Biochemist: A tryptophan lies among the helices at this site on a Trichomonas vaginalis cysteine peptidase (clan CA, family C40, NlpC/P60 superfamily). The target sequence is MFTILFSVAECGRHRHRNVEEKPVANTRGDDIWNVACSRLGCPYVWGATGPNQFDCSGLTQWAHRQVGINIPRVTYDQVRGGFETNGMRGDICCFYEPCSHVGICDGVGNYIHAPHSGDVVRISNYWVNVKQFRRYW

The starting nanobody is QVQLQESGGGLVQPGGSLRLSCAASGSIISLYFVGWYRQPPGKQREWVATILINGRTYYADSVKGRFAISRDNAKNTVYLQMNDLKPEDTAVYYCNAFSGGGDSWGQGTQVTVSS

Predicted starting complex, target first:
């Protein structure tokens, strides 16, 4: 997807018409998700931590920092911190064993990530490949 | 791209207050978020505060309870109210705004807290 004109509130939810304007306040996880989505289209660069270039764990780290949470720099350490969950919006999703790739999940089967060199920050739907979820918020 | 200009820095005694302004060249309603960063002498730039499009605010632990970020959409301006200032708050303060197409930084404003 090259178009990044979605509002932050609609990131990853464009096709779902069961939209409920939530009377409940957004969680810090919602804020992490929305902040990460502001980076859609930014190039992948190994070792980059933002604000305009990222590797996978750099994106997760950068997004958490915008809401006041410091998390480790690398995937292996990120998967050891926080606490394990079943994957709510804003949780870190971890792929492969050992964890060599991370993203931020939306709670409904999608995640935003910086995939690899030659690619950009984008949303993917590999929920079944997630090995664990971590929450730092 | 929105253009940003910080103002309001200066010299202040410990315990004093300053209000920084970040004026935008266009509407700030559509920005995903605006952040304040600072660079203390000889140190790397560090995050201070964020205000999101939904109005929620977040602060670094070192400034929580003393600093307040706010926005005035009619004036296209984001503020950083800094109270109970300490010598360790001495830094160049930058505002930063993020939109769907990129980000913008101001040129910075110097804050010096010294007796």
């Amino acid at each position: 997807m090259f178009t990044i004109l979605f509002s932050v509130a609609e990131c990853g939810r464009h096709r779902h018409r069961n939209v409920e304007e939530k009377p409940v306040a957004n969680t810090r996880g919602d804020d992490i998700w929305n902040v990460a989505c502001s980076r859609l289209g930014c190039p992948y660069v190994w070792g980059a931590t933002g604000p305009n270039q990222f590797d996978c764990s750099g994106l997760t780290q950068w997004a958490h920092r915008q809401v006041g949470i410091n998390i480790p720099r690398v995937t292996y350490d990120q998967v050891r911190g926080g606490f394990e969950t079943n994957g709510m919006r804003g949780d870190i999703c971890c792929f492969y064993e050992p964890c060599s790739h991370v993203g931020i999940c939306d709670g409904v089967g999608n995640y935003i990530h910086a995939p690899h060199s030659g690619d950009v920050v984008r949303i993917s739907n590999y929920w079944v490949n997630v090995k664990q979820f971590r929450r730092y918020w | 791209q929105v253009q940003l200009q910080e103002s309001g820095g200066g010299l202040v005694q410990p315990g004093g207050s300053l209000r920084l302004s970040c004026a935008a060249s266009g509407s700030i309603i559509s920005l995903y978020f605006v952040g304040w960063y600072r660079q203390p002498p000889g140190k790397q730039r560090e995050w201070v505060a964020t205000i999101l499009i939904n109005g929620r605010t977040y602060y670094a632990d070192s400034v929580k309870g003393r600093f307040a970020i706010s926005r005035d959409n009619a004036k296209n301006t984001v503020y950083l109210q800094m109270n109970d200032l300490k010598p360790e708050d001495t830094a160049v303060y930058y505002c930063n705004a993020f939109s769907g197409g990129g980000d913008s930084w101001g040129q910075g404003t110097q804050v010096t807290v010294s007796s």

Structural biologist: That is the target's Trp62; numbering is sequential along each chain, including the nanobody. Every structure and binding effect here is computed, with no measurement behind it.

Biochemist: The binder's CDR1 Phe33 rests against target Val35, Ser38 and Trp62. How would binding shift with p.Phe33Ile?

Structural biologist: It would likely weaken. No reliable pose emerges, perhaps because isoleucine cannot cover that patch as a flat ring does.

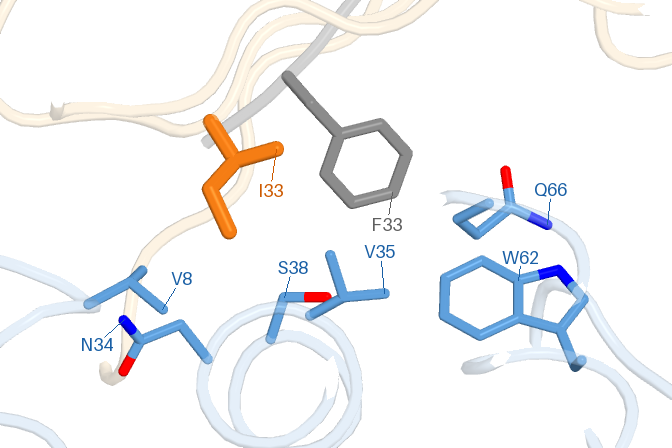
Position 33 in p.Phe33Ile, old side chain gray and new orange, with target Val35, Ser38 and Trp62 in blue. These views use one predicted model apiece and draw its polar contacts as dashes; the text counts only contacts that most of the models share.

Biochemist: Binder Tyr32 grazes target Ile4 and Ser38. In CDR2, Leu52 and Tyr58 lean on target Asp31, with Tyr58 also hydrogen-bonding to it and touching Arg28 and Val67. Does p.Tyr32Trp + p.Leu52Asn + p.Tyr58Leu keep, gain or lose binding?

Structural biologist: It likely loses binding, and its placement is uncertain. The missing tyrosine hydrogen bond may matter, but the three effects cannot be separated.

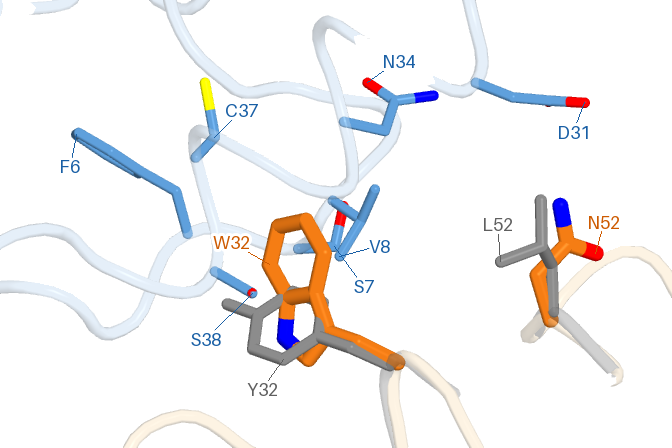
Substitutions p.Tyr32Trp + p.Leu52Asn, overlaid on the earlier pose near target Asp31, Asn34 and Ser38.

Biochemist: The binder's CDR3 Phe98 lies against target Arg39 and Trp62. Say whether changing it with the other two rings, p.Phe33Asp + p.Tyr58Phe + p.Phe98Asp, hurts or helps.

Structural biologist: It is predicted to hurt, leaving no convincing complex. Carboxylates are plausibly poor replacements for rings beside Trp62, though no single substitution can be blamed.

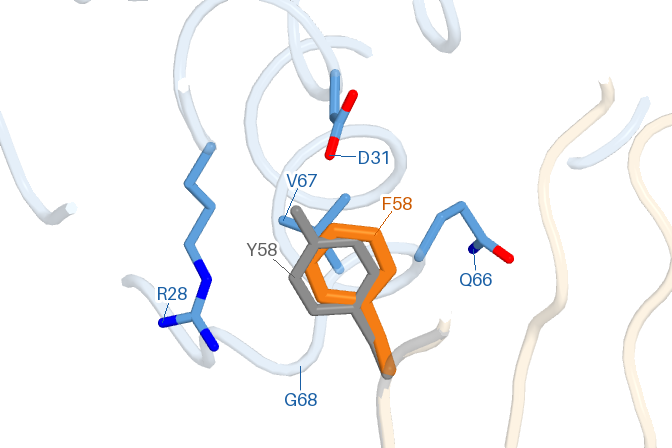
Substitution p.Tyr58Phe, overlaid on the earlier pose near target Arg28, Asp31 and Val67.

Biochemist: The binder's CDR2 Arg56 forms a salt bridge with target Asp31 and a hydrogen bond to the Asn26 backbone. Evaluate p.Arg56Tyr: better, worse or equivalent?

Structural biologist: A worse binder in the predictions, without a dependable pose. Tyrosine lacks the positive charge that presumably holds Asp31.

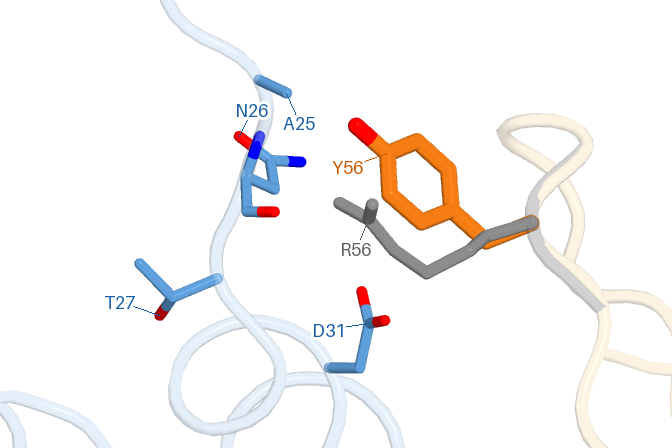
Substitution p.Arg56Tyr, overlaid on the earlier pose near target Asn26 and Asp31.

Biochemist: Back to binder Tyr58 and its hydrogen bond to Asp31. How would p.Tyr58Phe alone shift binding?

Structural biologist: It would probably weaken, and the docking becomes uncertain. Only the hydroxyl is removed, which suggests that bond matters.

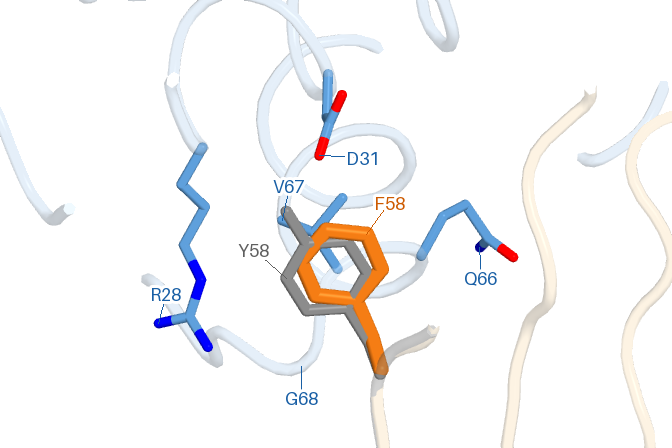
Substitution p.Tyr58Phe, overlaid on the earlier pose beside target Asp31 and Val67.

Biochemist: The binder's CDR3 Asp103 brushes target Arg39, Pro51 and Asn52. Is p.Asp103Leu expected to keep, gain or lose binding?

Structural biologist: Likely to lose it, with no settled pose. Such light contacts explain little, though leucine may be too greasy for this edge.

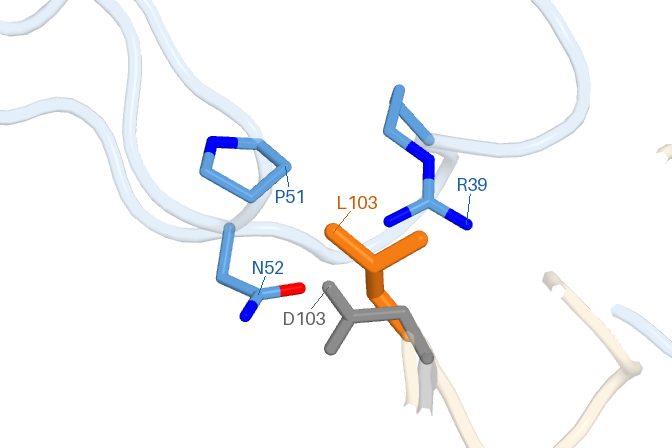
Substitution p.Asp103Leu, overlaid on the earlier pose near target Arg39, Pro51 and Asn52.

Biochemist: Binder Tyr32 and Asp103 touch only lightly, and CDR3 Gly100 has no lasting contact. Does p.Tyr32Thr + p.Gly100Ser + p.Asp103Thr hurt or help?

Structural biologist: It helps predicted binding, and this design becomes the incumbent. Thr103 settles against target Pro51, Ser100 skims Ser38 and Leu40, and Thr32 makes no consistent contact. Small polar residues may suit these margins, but the credit is shared.

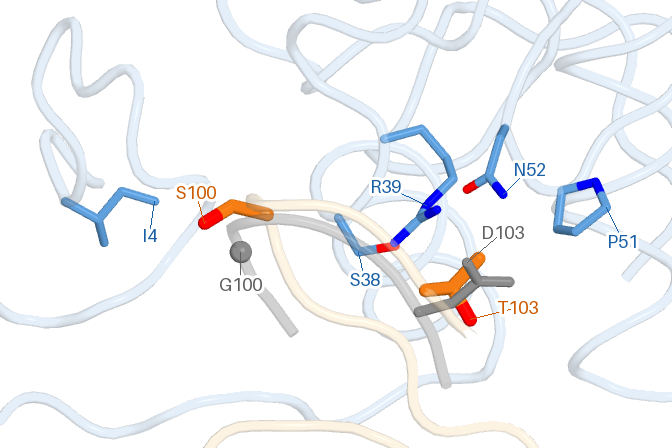
Substitutions p.Gly100Ser + p.Asp103Thr with target Ser38, Arg39, Pro51 and Asn52.

Biochemist: Binder Leu52 lies against target Asp31. Evaluate p.Leu52Met on the new incumbent.

Structural biologist: A far better binder by prediction, so it is carried forward. Met52 reaches target Val35 as well as Asp31, although Thr103 loses its packing on Pro51. The longer, flexible chain probably fills hydrophobic space that branched leucine misses.

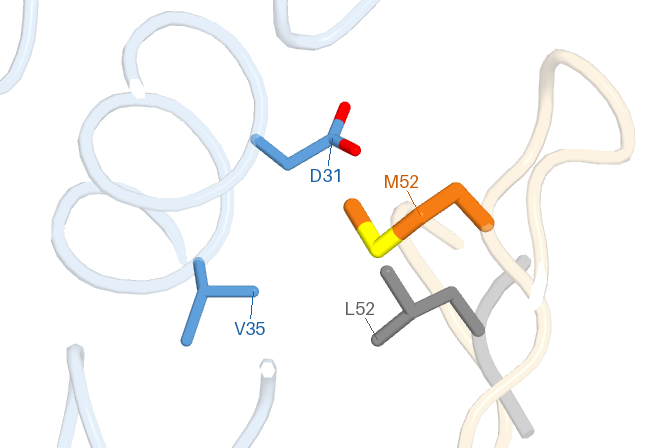
Substitution p.Leu52Met with target Asp31 and Val35.

Biochemist: The binder's CDR1 Ser30 has no regular target partner. How would p.Ser30Thr shift binding?

Structural biologist: It would probably not shift, and the incumbent stays. Threonine finds no partner either, so its extra methyl seems immaterial.

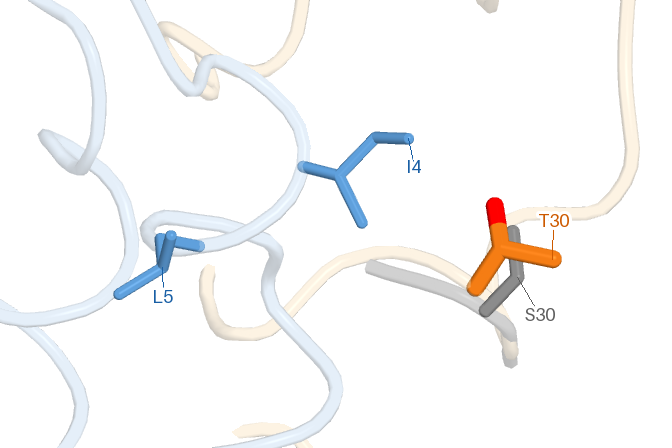
Substitution p.Ser30Thr with target Ile4 and Leu5.

Biochemist: Binder Arg56 now bonds to the backbone of target Ala25 and Thr27 while pairing with Asp31. Does p.Arg56Asp keep, gain or lose binding?

Structural biologist: It likely loses a great deal, and no credible pose remains. The salt bridge presumably gives way to repulsion from Asp31.

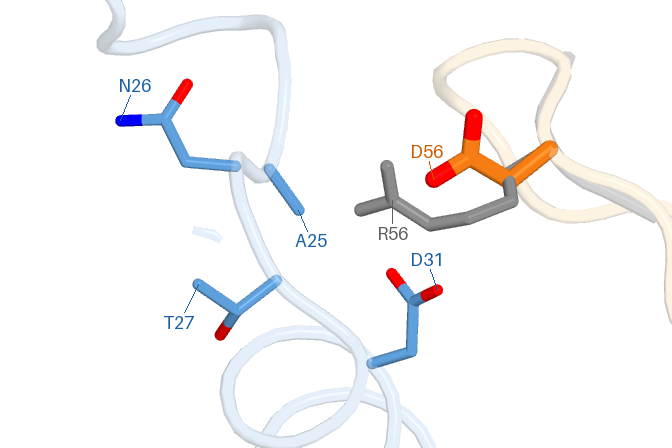
Substitution p.Arg56Asp, overlaid on the earlier pose near target Ala25, Thr27 and Asp31.

Biochemist: Binder Met52 spans target Asp31 and Val35. Say whether p.Met52Gly hurts or helps.

Structural biologist: It hurts predicted binding badly, with no trustworthy placement. Glycine probably leaves a gap and loosens CDR2.

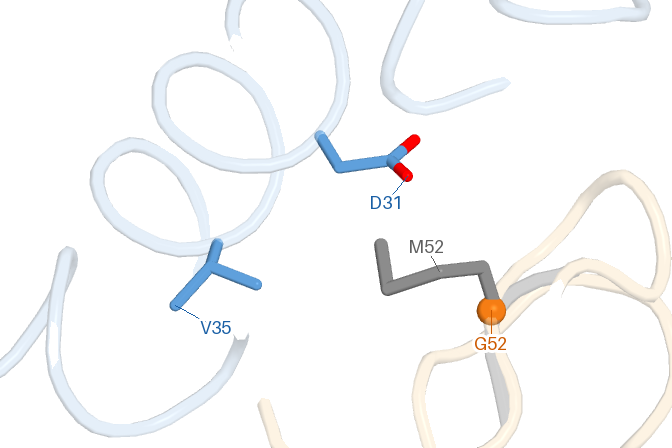
Substitution p.Met52Gly, overlaid on the earlier pose near target Asp31 and Val35.

Biochemist: Binder Phe98 now contacts target Arg39, Pro51 and Trp62, and its backbone hydrogen-bonds to Arg39. Better, worse or equivalent with p.Phe98Tyr?

Structural biologist: Much worse, as modelled. Tyrosine touches the same three residues, but the backbone bond disappears. The hydroxyl may be hard to accommodate, though the contacts only partly explain so large a drop.

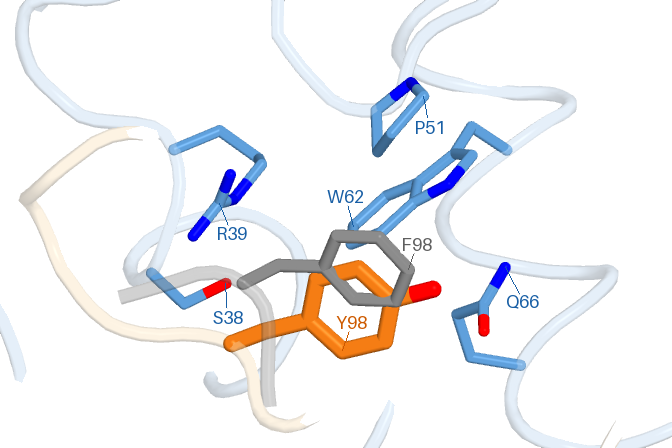
Substitution p.Phe98Tyr with target Arg39, Pro51 and Trp62.

Biochemist: Binder Ser30 is free, CDR2 Thr50 bonds to the target's Gln66 backbone, and CDR3 Gly102 grazes Arg39. How would p.Ser30Ile + p.Thr50Asn + p.Gly102Tyr shift binding?

Structural biologist: It would likely weaken sharply. Ile30 brushes target Leu5 and Ser7, Asn50 adds another bond to Gln66, and the Tyr102 backbone bonds to Arg39. Yet the pose moves, and Thr103 loses a backbone bond to target Asn52. Added bulk may displace the binder, but the culprit is unresolved.

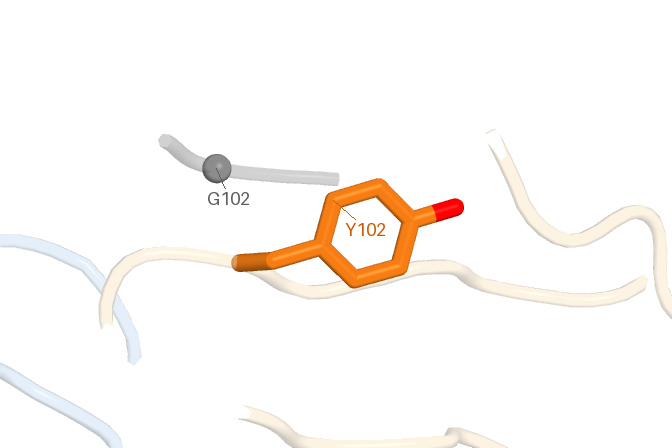
Substitution p.Gly102Tyr, with the old binder overlaid on the new pose and no target residue near enough to draw.

Biochemist: The binder's CDR3 Gly101 makes no stable contact. Does p.Gly101Pro keep, gain or lose binding?

Structural biologist: It likely gains, and becomes the incumbent. Pro101 nestles against target Gly41 and Cys42, and the Ser100 backbone gains a hydrogen bond to Arg39. Proline plausibly stiffens the loop in a useful shape while adding nonpolar surface.

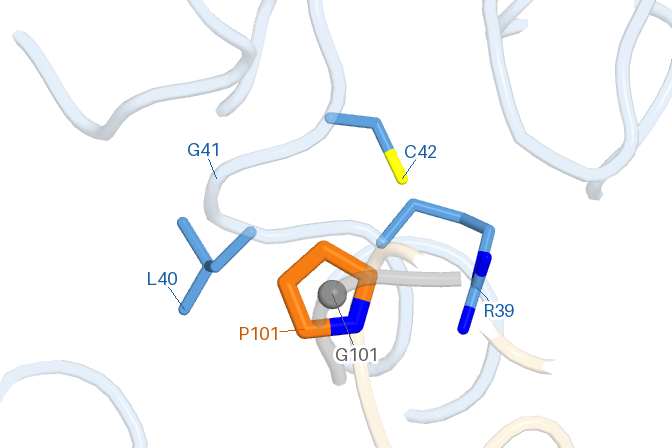
Substitution p.Gly101Pro with target Arg39, Gly41 and Cys42.

Biochemist: Here binder Arg56 bonds to the backbone of target Asn26 and Thr27, still paired with Asp31. Does p.Arg56Glu hurt or help?

Structural biologist: It is expected to hurt greatly, with no clear pose. Although longer than aspartate, glutamate probably faces the same repulsion and cannot donate those hydrogen bonds.

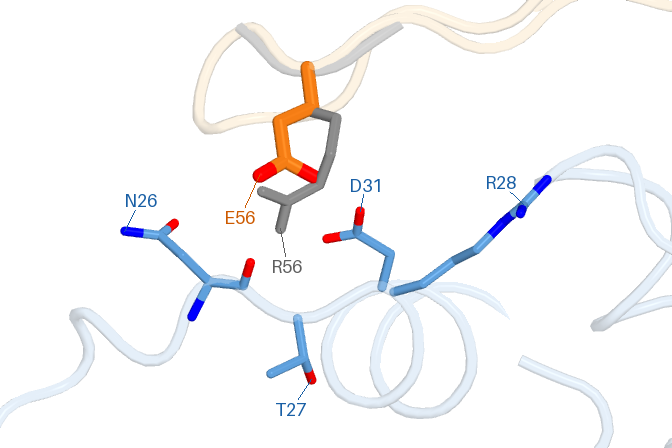
Substitution p.Arg56Glu, overlaid on the earlier pose near target Asn26, Thr27 and Asp31.

Biochemist: Binder Pro101 sits on target Gly41 and Cys42. Evaluate p.Pro101Glu.

Structural biologist: A far worse predicted binder. The pose changes, and Glu101 merely skims target Thr3. Binder Ser99 takes over the backbone bond to Arg39 from Ser100, while Thr32 loses packing on target Asn34 and Asn54 its bond to target Asn26. Losing proline's rigidity and fit may unsettle the wider interface.

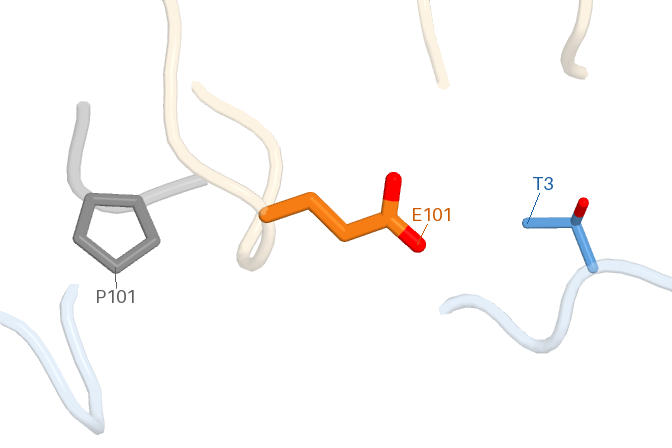
Substitution p.Pro101Glu with target Thr3, the old binder overlaid on the new pose.

Biochemist: Binder Arg56 links the target's Asn26 loop to Asp31. How would p.Arg56Val shift binding?

Structural biologist: It would likely weaken greatly. The binder repositions and Val56 only just reaches Asp31. Valine is neutral, so losing arginine's charge and reach seems costly even without repulsion.

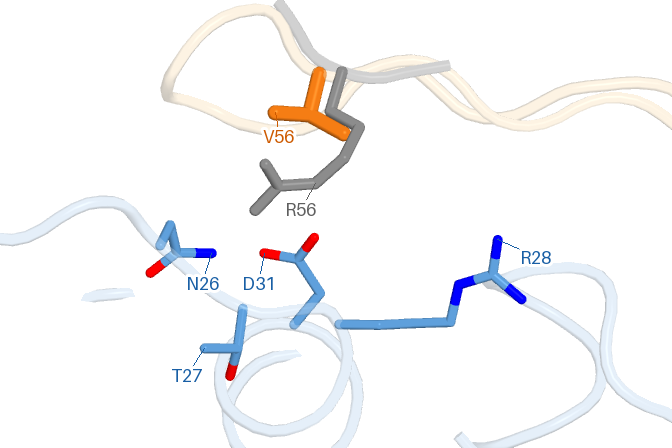
Substitution p.Arg56Val with target Asn26, Thr27 and Asp31.

Biochemist: Which design is best overall?

Structural biologist: The incumbent, carrying p.Tyr32Thr + p.Leu52Met + p.Gly100Ser + p.Gly101Pro + p.Asp103Thr. Its interface is confidently modelled, and it is predicted to bind far better than the start: QVQLQESGGGLVQPGGSLRLSCAASGSIISLTFVGWYRQPPGKQREWVATIMINGRTYYADSVKGRFAISRDNAKNTVYLQMNDLKPEDTAVYYCNAFSSPGTSWGQGTQVTVSS

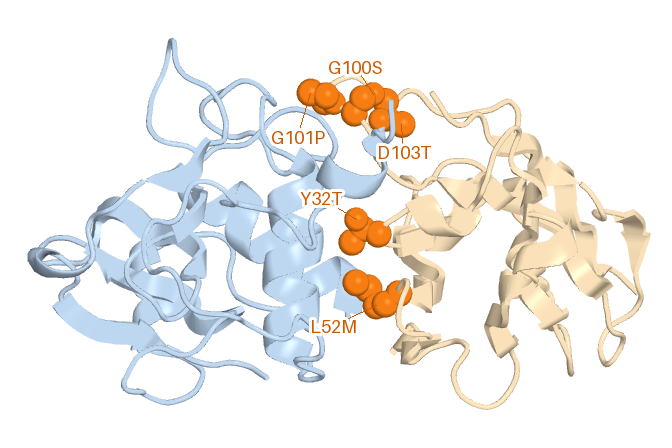
The final complex, target pale blue and binder pale orange, with side chains that differ from the start as orange spheres.

Biochemist: What does this target want from a binder?

Structural biologist: The predictions favor engaging target Asp31 with both Arg56's positive charge and Tyr58's hydroxyl. They favor flexible, hydrophobic Met52 and aromatic Phe33 against target Val35, Phe98 against Arg39, Pro51 and Trp62, and compact Pro101 against Gly41 and Cys42. Small polar residues at binder positions 32, 100 and 103 are supported as a group. Binder Tyr37, Trp47 and Thr50 hold the region around target Gln66, though none is varied alone.

The predictions argue against acidic or neutral replacements at binder position 56, removing the hydroxyl at 58 or adding one at 98, isoleucine at 33, glycine at 52, glutamate at 101 and leucine at 103.